# Side-chain replacements in a nanobody designed against a GCN5 family acetyltransferase

The target is a GCN5 family acetyltransferase from Methylophilaceae.

Target sequence: MLIQRLAQASDVPVLCALVNAAYRGETSRAGWTTEADLLTGVRTSERTIQALLARDDACILIGEDASGVMAASVCLEQHPEETGTVKLGMIAVSPLLQNRGYGKAMILAAEKLAVSQWAAQRAQMMVISLREELIAFYRRLGYQPTGETLPFPHQPDMWQPQVENMQLITLQKSLSSPFAT

Starting nanobody, numbered sequentially along the chain: QVQLQESGGGLVQAGGSLRLSCAASGRTFSINVMGWFRQAPGKEREFVATIAIRPDYTYYTDSVKGRFTISRDNAKNTVYLQMNSLKPDDTAVYYCAAVSLDVSLKSVTDPEIYWGQGTQVTVSS

The two are predicted to dock like this:
Amino acid sequence: MLIQRLAQASDVPVLCALVNAAYRGETSRAGWTTEADLLTGVRTSERTIQALLARDDACILIGEDASGVMAASVCLEQHPEETGTVKLGMIAVSPLLQNRGYGKAMILAAEKLAVSQWAAQRAQMMVISLREELIAFYRRLGYQPTGETLPFPHQPDMWQPQVENMQLITLQKSLSSPFAT
Amino acid sequence: QVQLQESGGGLVQAGGSLRLSCAASGRTFSINVMGWFRQAPGKEREFVATIAIRPDYTYYTDSVKGRFTISRDNAKNTVYLQMNSLKPDDTAVYYCAAVSLDVSLKSVTDPEIYWGQGTQVTVSS
């Protein structure tokens, strides 16, 4: 259904637009990752994405539909301190292409990529604690809370909170060996 | 596209050491993960150790931790398994394995797994 490939520098403008459309503003309300009621501003910038693409310990997976349209993305980053852990972030599905299983497909593809490329043993993601339906979705994919929480990052040049006491919770999943079926 | 050749097996007394080598040839630029498996007579093939190329992550099955060390030489496309303090229970055919994934292709979620022919390790008591 989706064709998955790694993002390249030429993808940065479209990818930035996809992530922001999936997370912020009125267009995001049609999608499952919307934060329109929690935050104003943008989720990411072209500079942030360019910096991620320049790293040897990170990559961005893109999902294209049959027409070649960028429908989804996932950012993979190796954990800076915990060996064998990959962090999944900026998980985006186009608000216009919902209810097609793309979110699940992209997360599973990112897990397989991390295992095949980095021998990852665990995947982590951070989710705003108030997003109960999103947390439930990740739990159905095998992610479990670790008990760790962090305050939501302060970046006023990019976003402003619309509610108090937003926390990020960490969800984690053990990954199968790259040699397992 | 990728061929794996193990060497270094043989007969050794309990408490001894062996070093296995696995040389990769062919399209080696797409190999990101390599590992060692073993199969004792009448048993299923089991995981022993793995190494990722970037970064250098290593993982071991519990029964070999502290005794076996996996390492690599990127210049020679070769992975090693240093086996110390060998026990009769380590007797098995040891297989090298590699995961190949060319991330420049439009199908980055379809890795290929390659296996060597195996090398016999026999630990006598």

None of these binders has been made or assayed, so all structures and effects on binding are predictions.

## 1. Mutant V33P+Y59R

The V33P+Y59R mutant shows far poorer predicted binding than the starting design, which remains the current lead. In that design, CDR1 Val33 rests against the target's Ala119 and Phe179, while CDR2 Tyr59 contacts Gly84, Ala119 and Gln121 and hydrogen-bonds to the Gly84 backbone. The mutant has no reliably modelled complex. Proline may distort the backbone, or arginine may substitute badly for a flat ring, but the two effects cannot be separated.

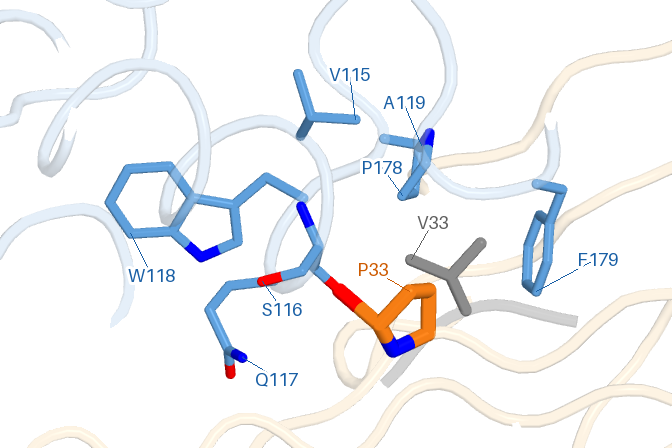
V33P near the target's Ala119, Pro178 and Phe179, with the old side chain gray, the new one orange and target residues blue. Dashes in these pictures mark polar contacts in a single prediction; the discussion ignores those that don't recur across predictions.

## 2. Mutant V33Y+P111D

The V33Y+P111D mutant is judged a far worse binder than the current lead in the prediction. Tyrosine puts a large ring where Val33 fits against the target's Ala119 and Phe179. Aspartate puts a charge where CDR3 Pro111 lies against the target's Ser116. Either could explain why no dependable binding arrangement emerges.

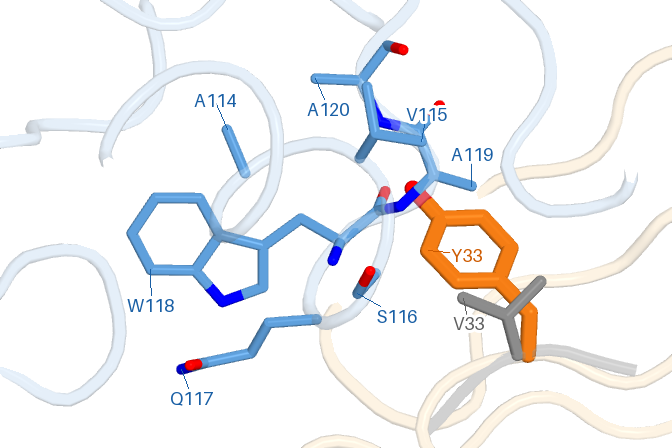
V33Y, overlaid on the earlier design's pose, beside target residues Ala114 to Ala120.

## 3. Mutant P55V

Swap in P55V and the nanobody ends up a much stronger predicted binder, which becomes the current lead. Pro55 in CDR2 contacts only the target's Gln78, whereas valine also reaches Trp118. A branched hydrocarbon suits the tryptophan ring, and removing proline may also relax the loop.

Other contacts shift as well. The binder's Val33, Thr50 and Tyr57 gain contacts with the target's Pro178, Phe179 and Ala119, respectively. Tyr57 loses its packing and hydrogen bond with Gln78, and Tyr59 loses its hydrogen bond to Gly84. The improved nonpolar fit appears to outweigh these losses.

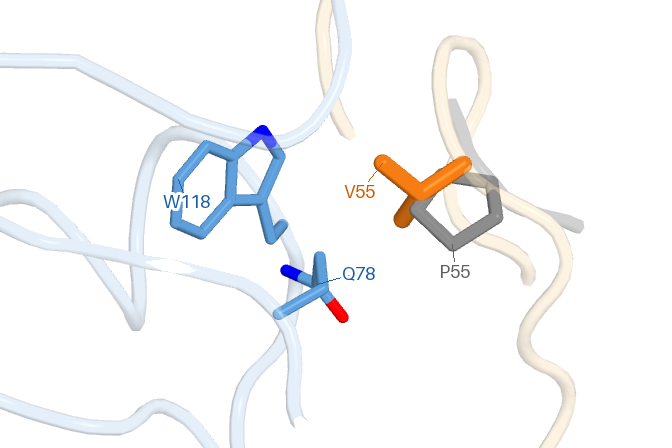
P55V with the target's Gln78 and Trp118.

## 4. Mutant P111L

Introducing P111L is expected to leave the nanobody a far weaker binder than the current lead. Pro111 sits against the target's Ser116, and with leucine the binder cannot be placed with any certainty. Leucine is also nonpolar, so the compact shape of proline, or its restraint on CDR3, is probably what matters. The aspartate tried earlier lacks both.

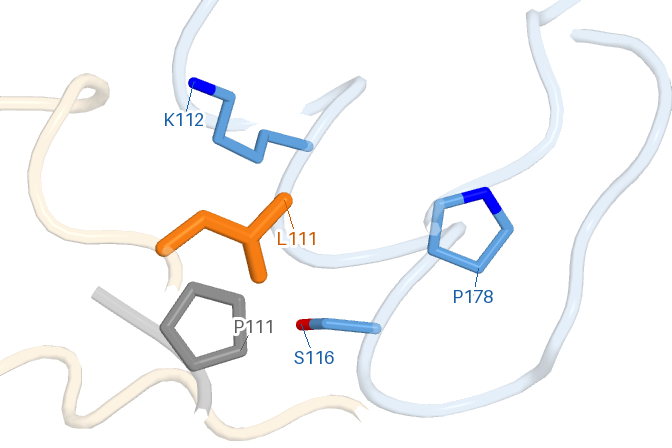
P111L near the target's Lys112, Ser116 and Pro178.

## 5. Mutant G35P

Between G35P and the current lead, the predicted binding advantage goes to the lead by a wide margin. The binder's Gly35 only grazes the target's Phe179, yet the mutant yields no reliable complex. So faint a contact hardly explains the result. Proline may disrupt the strand leaving CDR1 or intrude on the space for the phenyl ring.

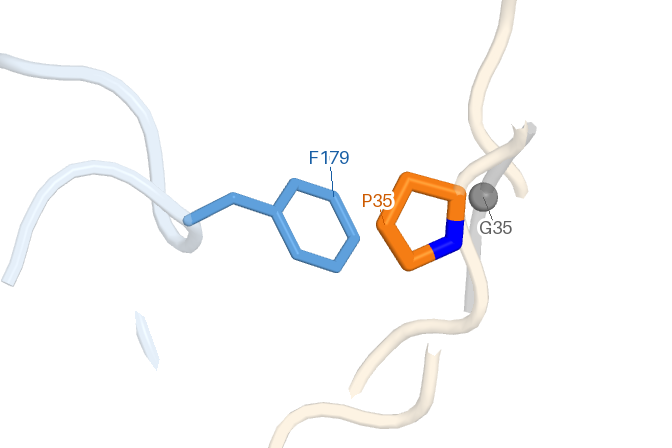
G35P, overlaid on the earlier design's pose, beside the target's Phe179.

## 6. Mutant V103F+S107D

The V103F+S107D mutant shows poorer predicted binding than the current lead. In CDR3, Phe103 keeps the valine's contact with the target's Leu6 and adds Gln117. Ser107 only brushes the target's Gln4, and aspartate does little more, brushing Ile3 too. Elsewhere, the binder's Thr50 loses contact with Phe179. The larger ring may shift the binder, or the new charge may be unfavorable, but the contacts do not settle the cause.

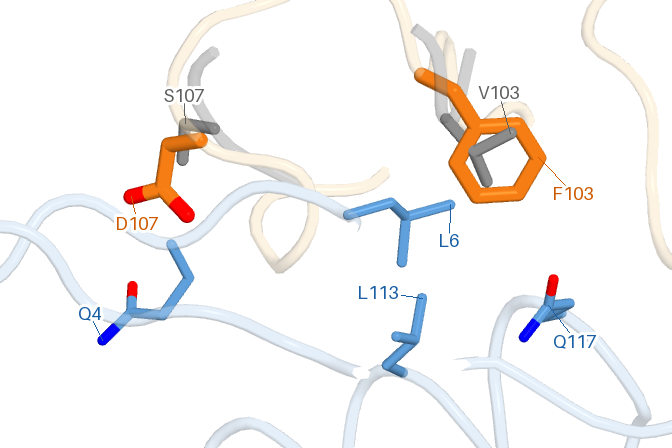
V103F+S107D with the target's Gln4, Leu6, Leu113 and Gln117.

## 7. Mutant V103Q+T109S

Compared with the current lead, V103Q+T109S is judged worse in computed binding. Gln103 still meets the target's Leu6 and adds a hydrogen bond to Gln117. Shortening the binder's Thr109 to serine removes a methyl group and the contact with the target's Ala109, and Thr50 again leaves Phe179. The new hydrogen bond apparently fails to offset the lost packing or the cost of a polar group beside leucine.

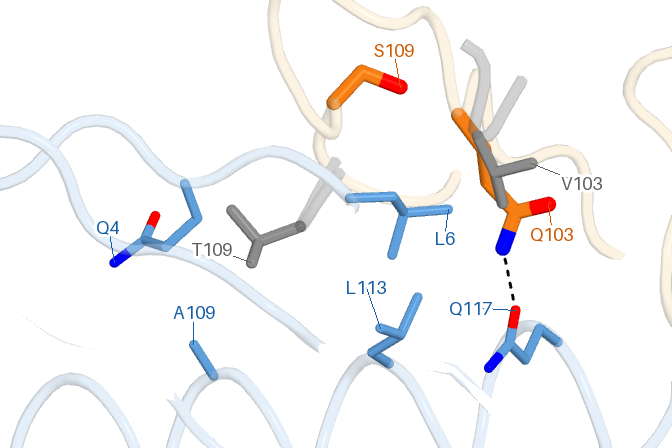
V103Q+T109S with the target's Gln4, Leu6, Ala109, Leu113 and Gln117.

## 8. Mutant A52S+V99Y

With A52S+V99Y, the nanobody ends up a far weaker predicted binder than the current lead. CDR2 Ala52 lies against the target's Trp118, and CDR3 Val99 nestles among Ser116, Pro178 and Phe179. Serine adds polarity to the first site and tyrosine adds bulk to the second. Either could spoil a close nonpolar fit, and no trustworthy complex is obtained.

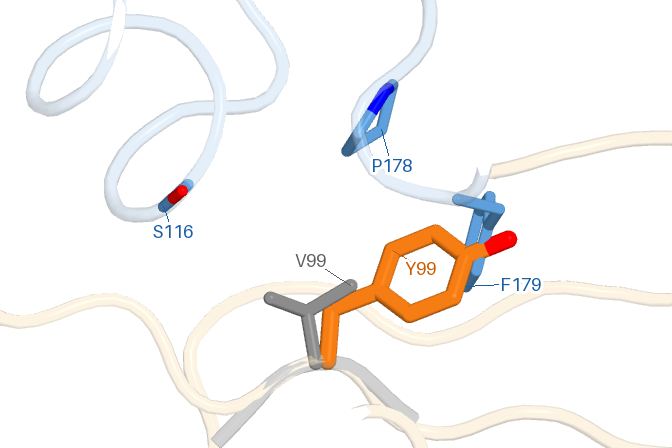
V99Y, overlaid on the earlier design's pose, near the target's Ser116, Pro178 and Phe179.

## 9. Mutant A97W+V103F

Swapping in A97W+V103F is predicted to leave binding far weaker than in the current lead. The binder's Ala97 contacts the target's Phe179 and Val103 contacts Leu6, but the mutant's position on the target is uncertain. Phe103 allowed a defined complex in mutant 6, so suspicion falls on Trp97, which probably crowds Phe179.

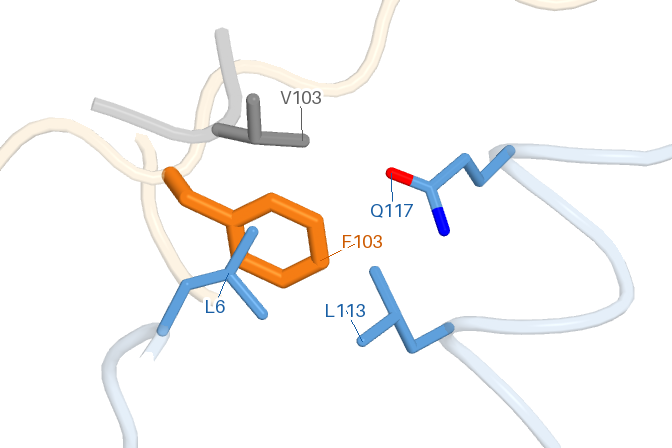
V103F, overlaid on the earlier design's pose, near the target's Leu6, Leu113 and Gln117.

## 10. Mutant A52W+V99M

Set against A52W+V99M, the current lead holds a large advantage in predicted binding. Both replacements are hydrophobic, yet no well-defined complex results. Tryptophan is much larger than the alanine facing the target's Trp118, and methionine is longer than the valine beside Ser116, Pro178 and Phe179. At least one of these sites seems to demand the right shape as well as nonpolar character.

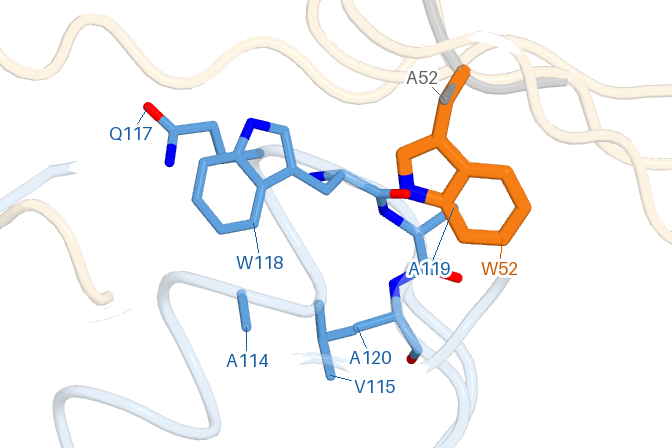
A52W, overlaid on the earlier design's pose, near the target's Gln117, Trp118 and Ala119.

## 11. Mutant N32Q+V33L

The N32Q+V33L mutant shows far poorer computed binding than the current lead. In CDR1, Asn32 rests on the target's Gln117, and Val33 on Ala119, Pro178 and Phe179. Each replacement preserves the chemistry and adds just one carbon, but the binder can no longer be placed reliably. This suggests a tight fit, although Val33 has only been replaced alongside another residue.

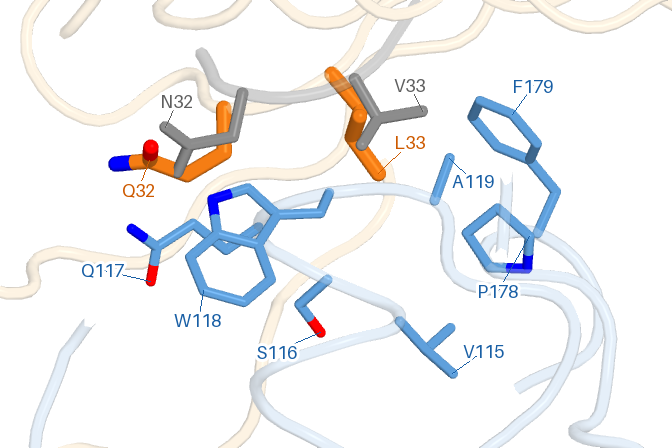
N32Q+V33L with target residues Val115 to Ala119, Pro178 and Phe179.

## 12. Mutant V99Q

In the prediction, V99Q is judged to bind far worse than the current lead. This single replacement is enough to leave the complex unresolved. Glutamine is longer than valine and brings a polar amide toward the target's Pro178 and Phe179. Since the tyrosine and methionine mutants also fare badly, a short, branched side chain seems best suited here.

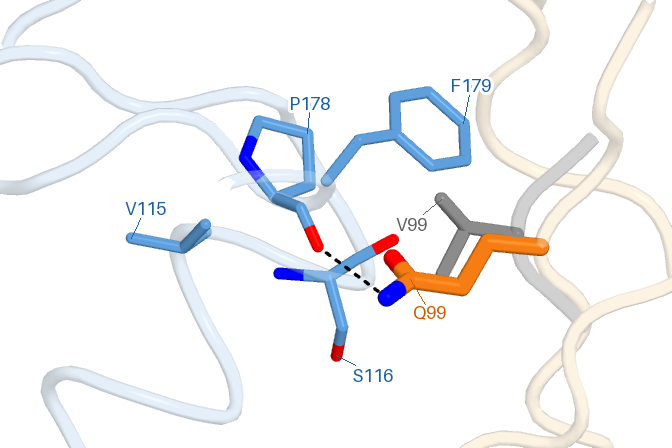
V99Q near the target's Val115, Ser116, Pro178 and Phe179.

## 13. Mutant G35N+Y59R

Introduce G35N+Y59R and the nanobody ends up, by prediction, a much weaker binder than the current lead. Asparagine adds a side chain where Gly35 skims the target's Phe179, and arginine removes the ring that Tyr59 lays against Gln121. No credible complex is found. Both positions have been changed in earlier unfavorable mutants, and either could be responsible here.

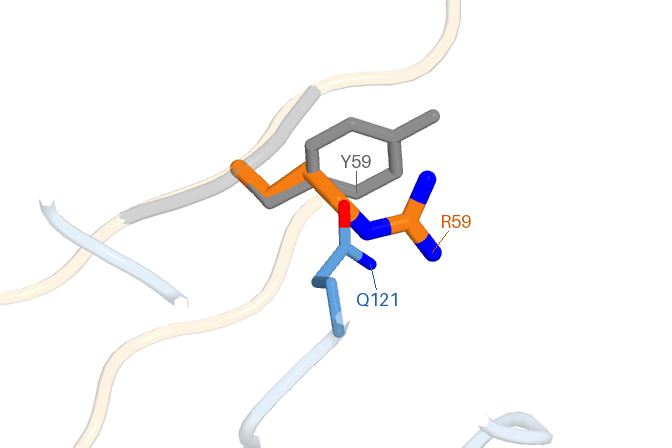
Y59R, overlaid on the earlier design's pose, beside the target's Gln121.

## 14. Mutant M34F+L101Q

Swapping in M34F+L101Q is expected to make the nanobody a stronger binder, and this mutant becomes the current lead. CDR3 Leu101 makes only glancing contact with the target's Leu113 and Ser116, whereas glutamine hydrogen-bonds to Ser116 and Gln117. An amide suits these polar residues at the end of a helix. CDR1 Phe34, like the methionine before it, scarcely reaches Phe179.

The binder's Val55 also gains contact with the target's Asp57. Thr50 loses Phe179, so that contact appears dispensable. Gln101 is the more evident source of the gain, but an effect of Phe34 on the nanobody's own packing cannot be excluded.

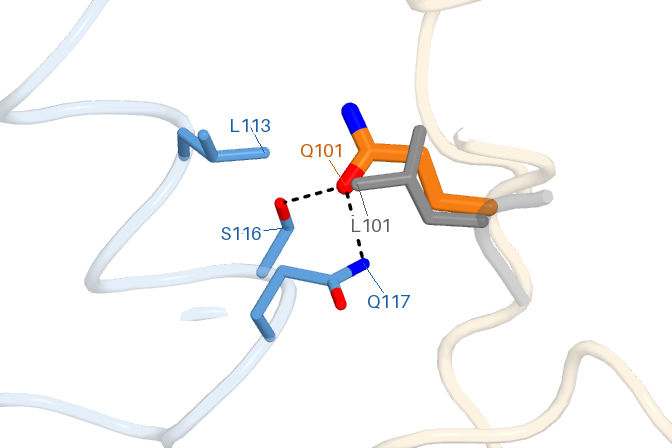
L101Q with the target's Leu113, Ser116 and Gln117.

## 15. Mutant Y57N+L105P

Between Y57N+L105P and the current lead, the predicted binding advantage goes to the mutant, and both replacements are kept. CDR2 Tyr57 lies across the target's Thr83, Gly84, Ala119 and Gln121. The smaller asparagine keeps the Thr83 contact and hydrogen-bonds to the backbone of Trp118 and Ala119.

In CDR3, Leu105 has no persistent partner, whereas proline rests against the target's Gln8. Nearby, the binder's Ser104 forms a main-chain hydrogen bond with Leu6, Val103 gains contact with Leu113, and Val108 with Leu6. Proline may hold the loop in a shape that fits the target's N-terminal strand, though the two replacements cannot be credited separately.

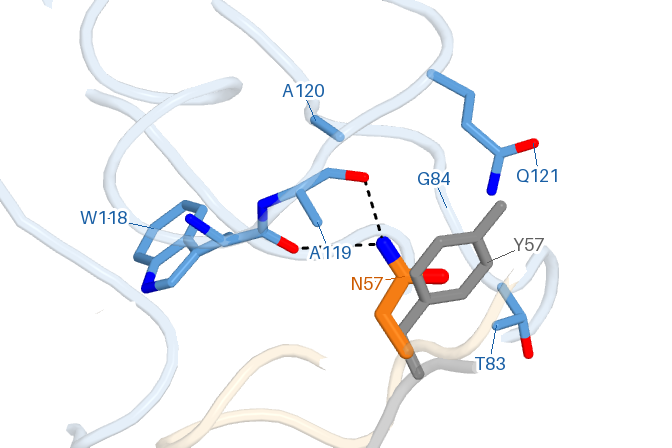
Y57N with the target's Thr83, Gly84 and Trp118 to Gln121.

## What the predictions favor at this target

The best design overall is mutant 15, which carries M34F+P55V+Y57N+L101Q+L105P and is predicted to bind far better than the starting nanobody.

Final sequence: QVQLQESGGGLVQAGGSLRLSCAASGRTFSINVFGWFRQAPGKEREFVATIAIRVDNTYYTDSVKGRFTISRDNAKNTVYLQMNSLKPDDTAVYYCAAVSQDVSPKSVTDPEIYWGQGTQVTVSS

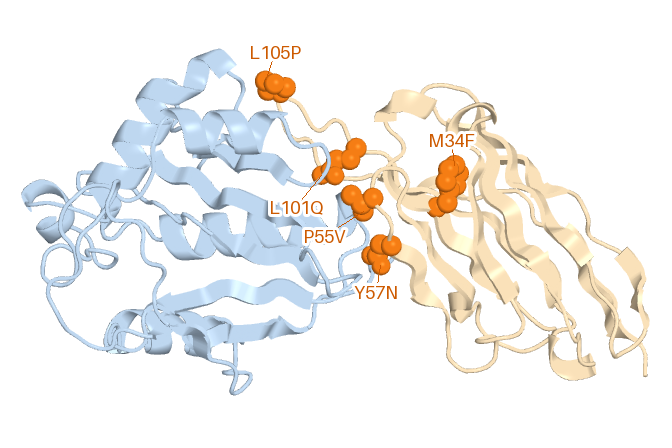
The whole final complex, with the target pale blue, the binder pale orange and the side chains that differ from the start as orange spheres.

The predictions favor a close nonpolar fit around the target's Phe179, supplied by the binder's Val33, Phe37, Ala97, Val99 and Ile113, with Gly35 leaving room. The target's Trp118 is likewise best met by small nonpolar side chains, Ala52 and Val55. Single replacements give the clearest support for valine at binder positions 55 and 99, proline at 111 and glycine at 35.

Polar side chains are favored where they find hydrogen-bond partners beside this core: Gln101 at the target's Ser116, and Asn57 at the backbone of Trp118 and Ala119. The binder's Asn32 and Tyr59 remain against Gln117 and Gln121. Along the target's Gln4 to Gln8, the favored CDR3 combines packing by Val103, Pro105 and Val108 with main-chain hydrogen bonds from Ser104 and Val108.

The predictions argue against adding bulk or polarity around the target's Phe179 or at binder position 52, and against giving up Pro111. Larger residues at binder position 103 also appear only in poorer mutants, even though they add contacts.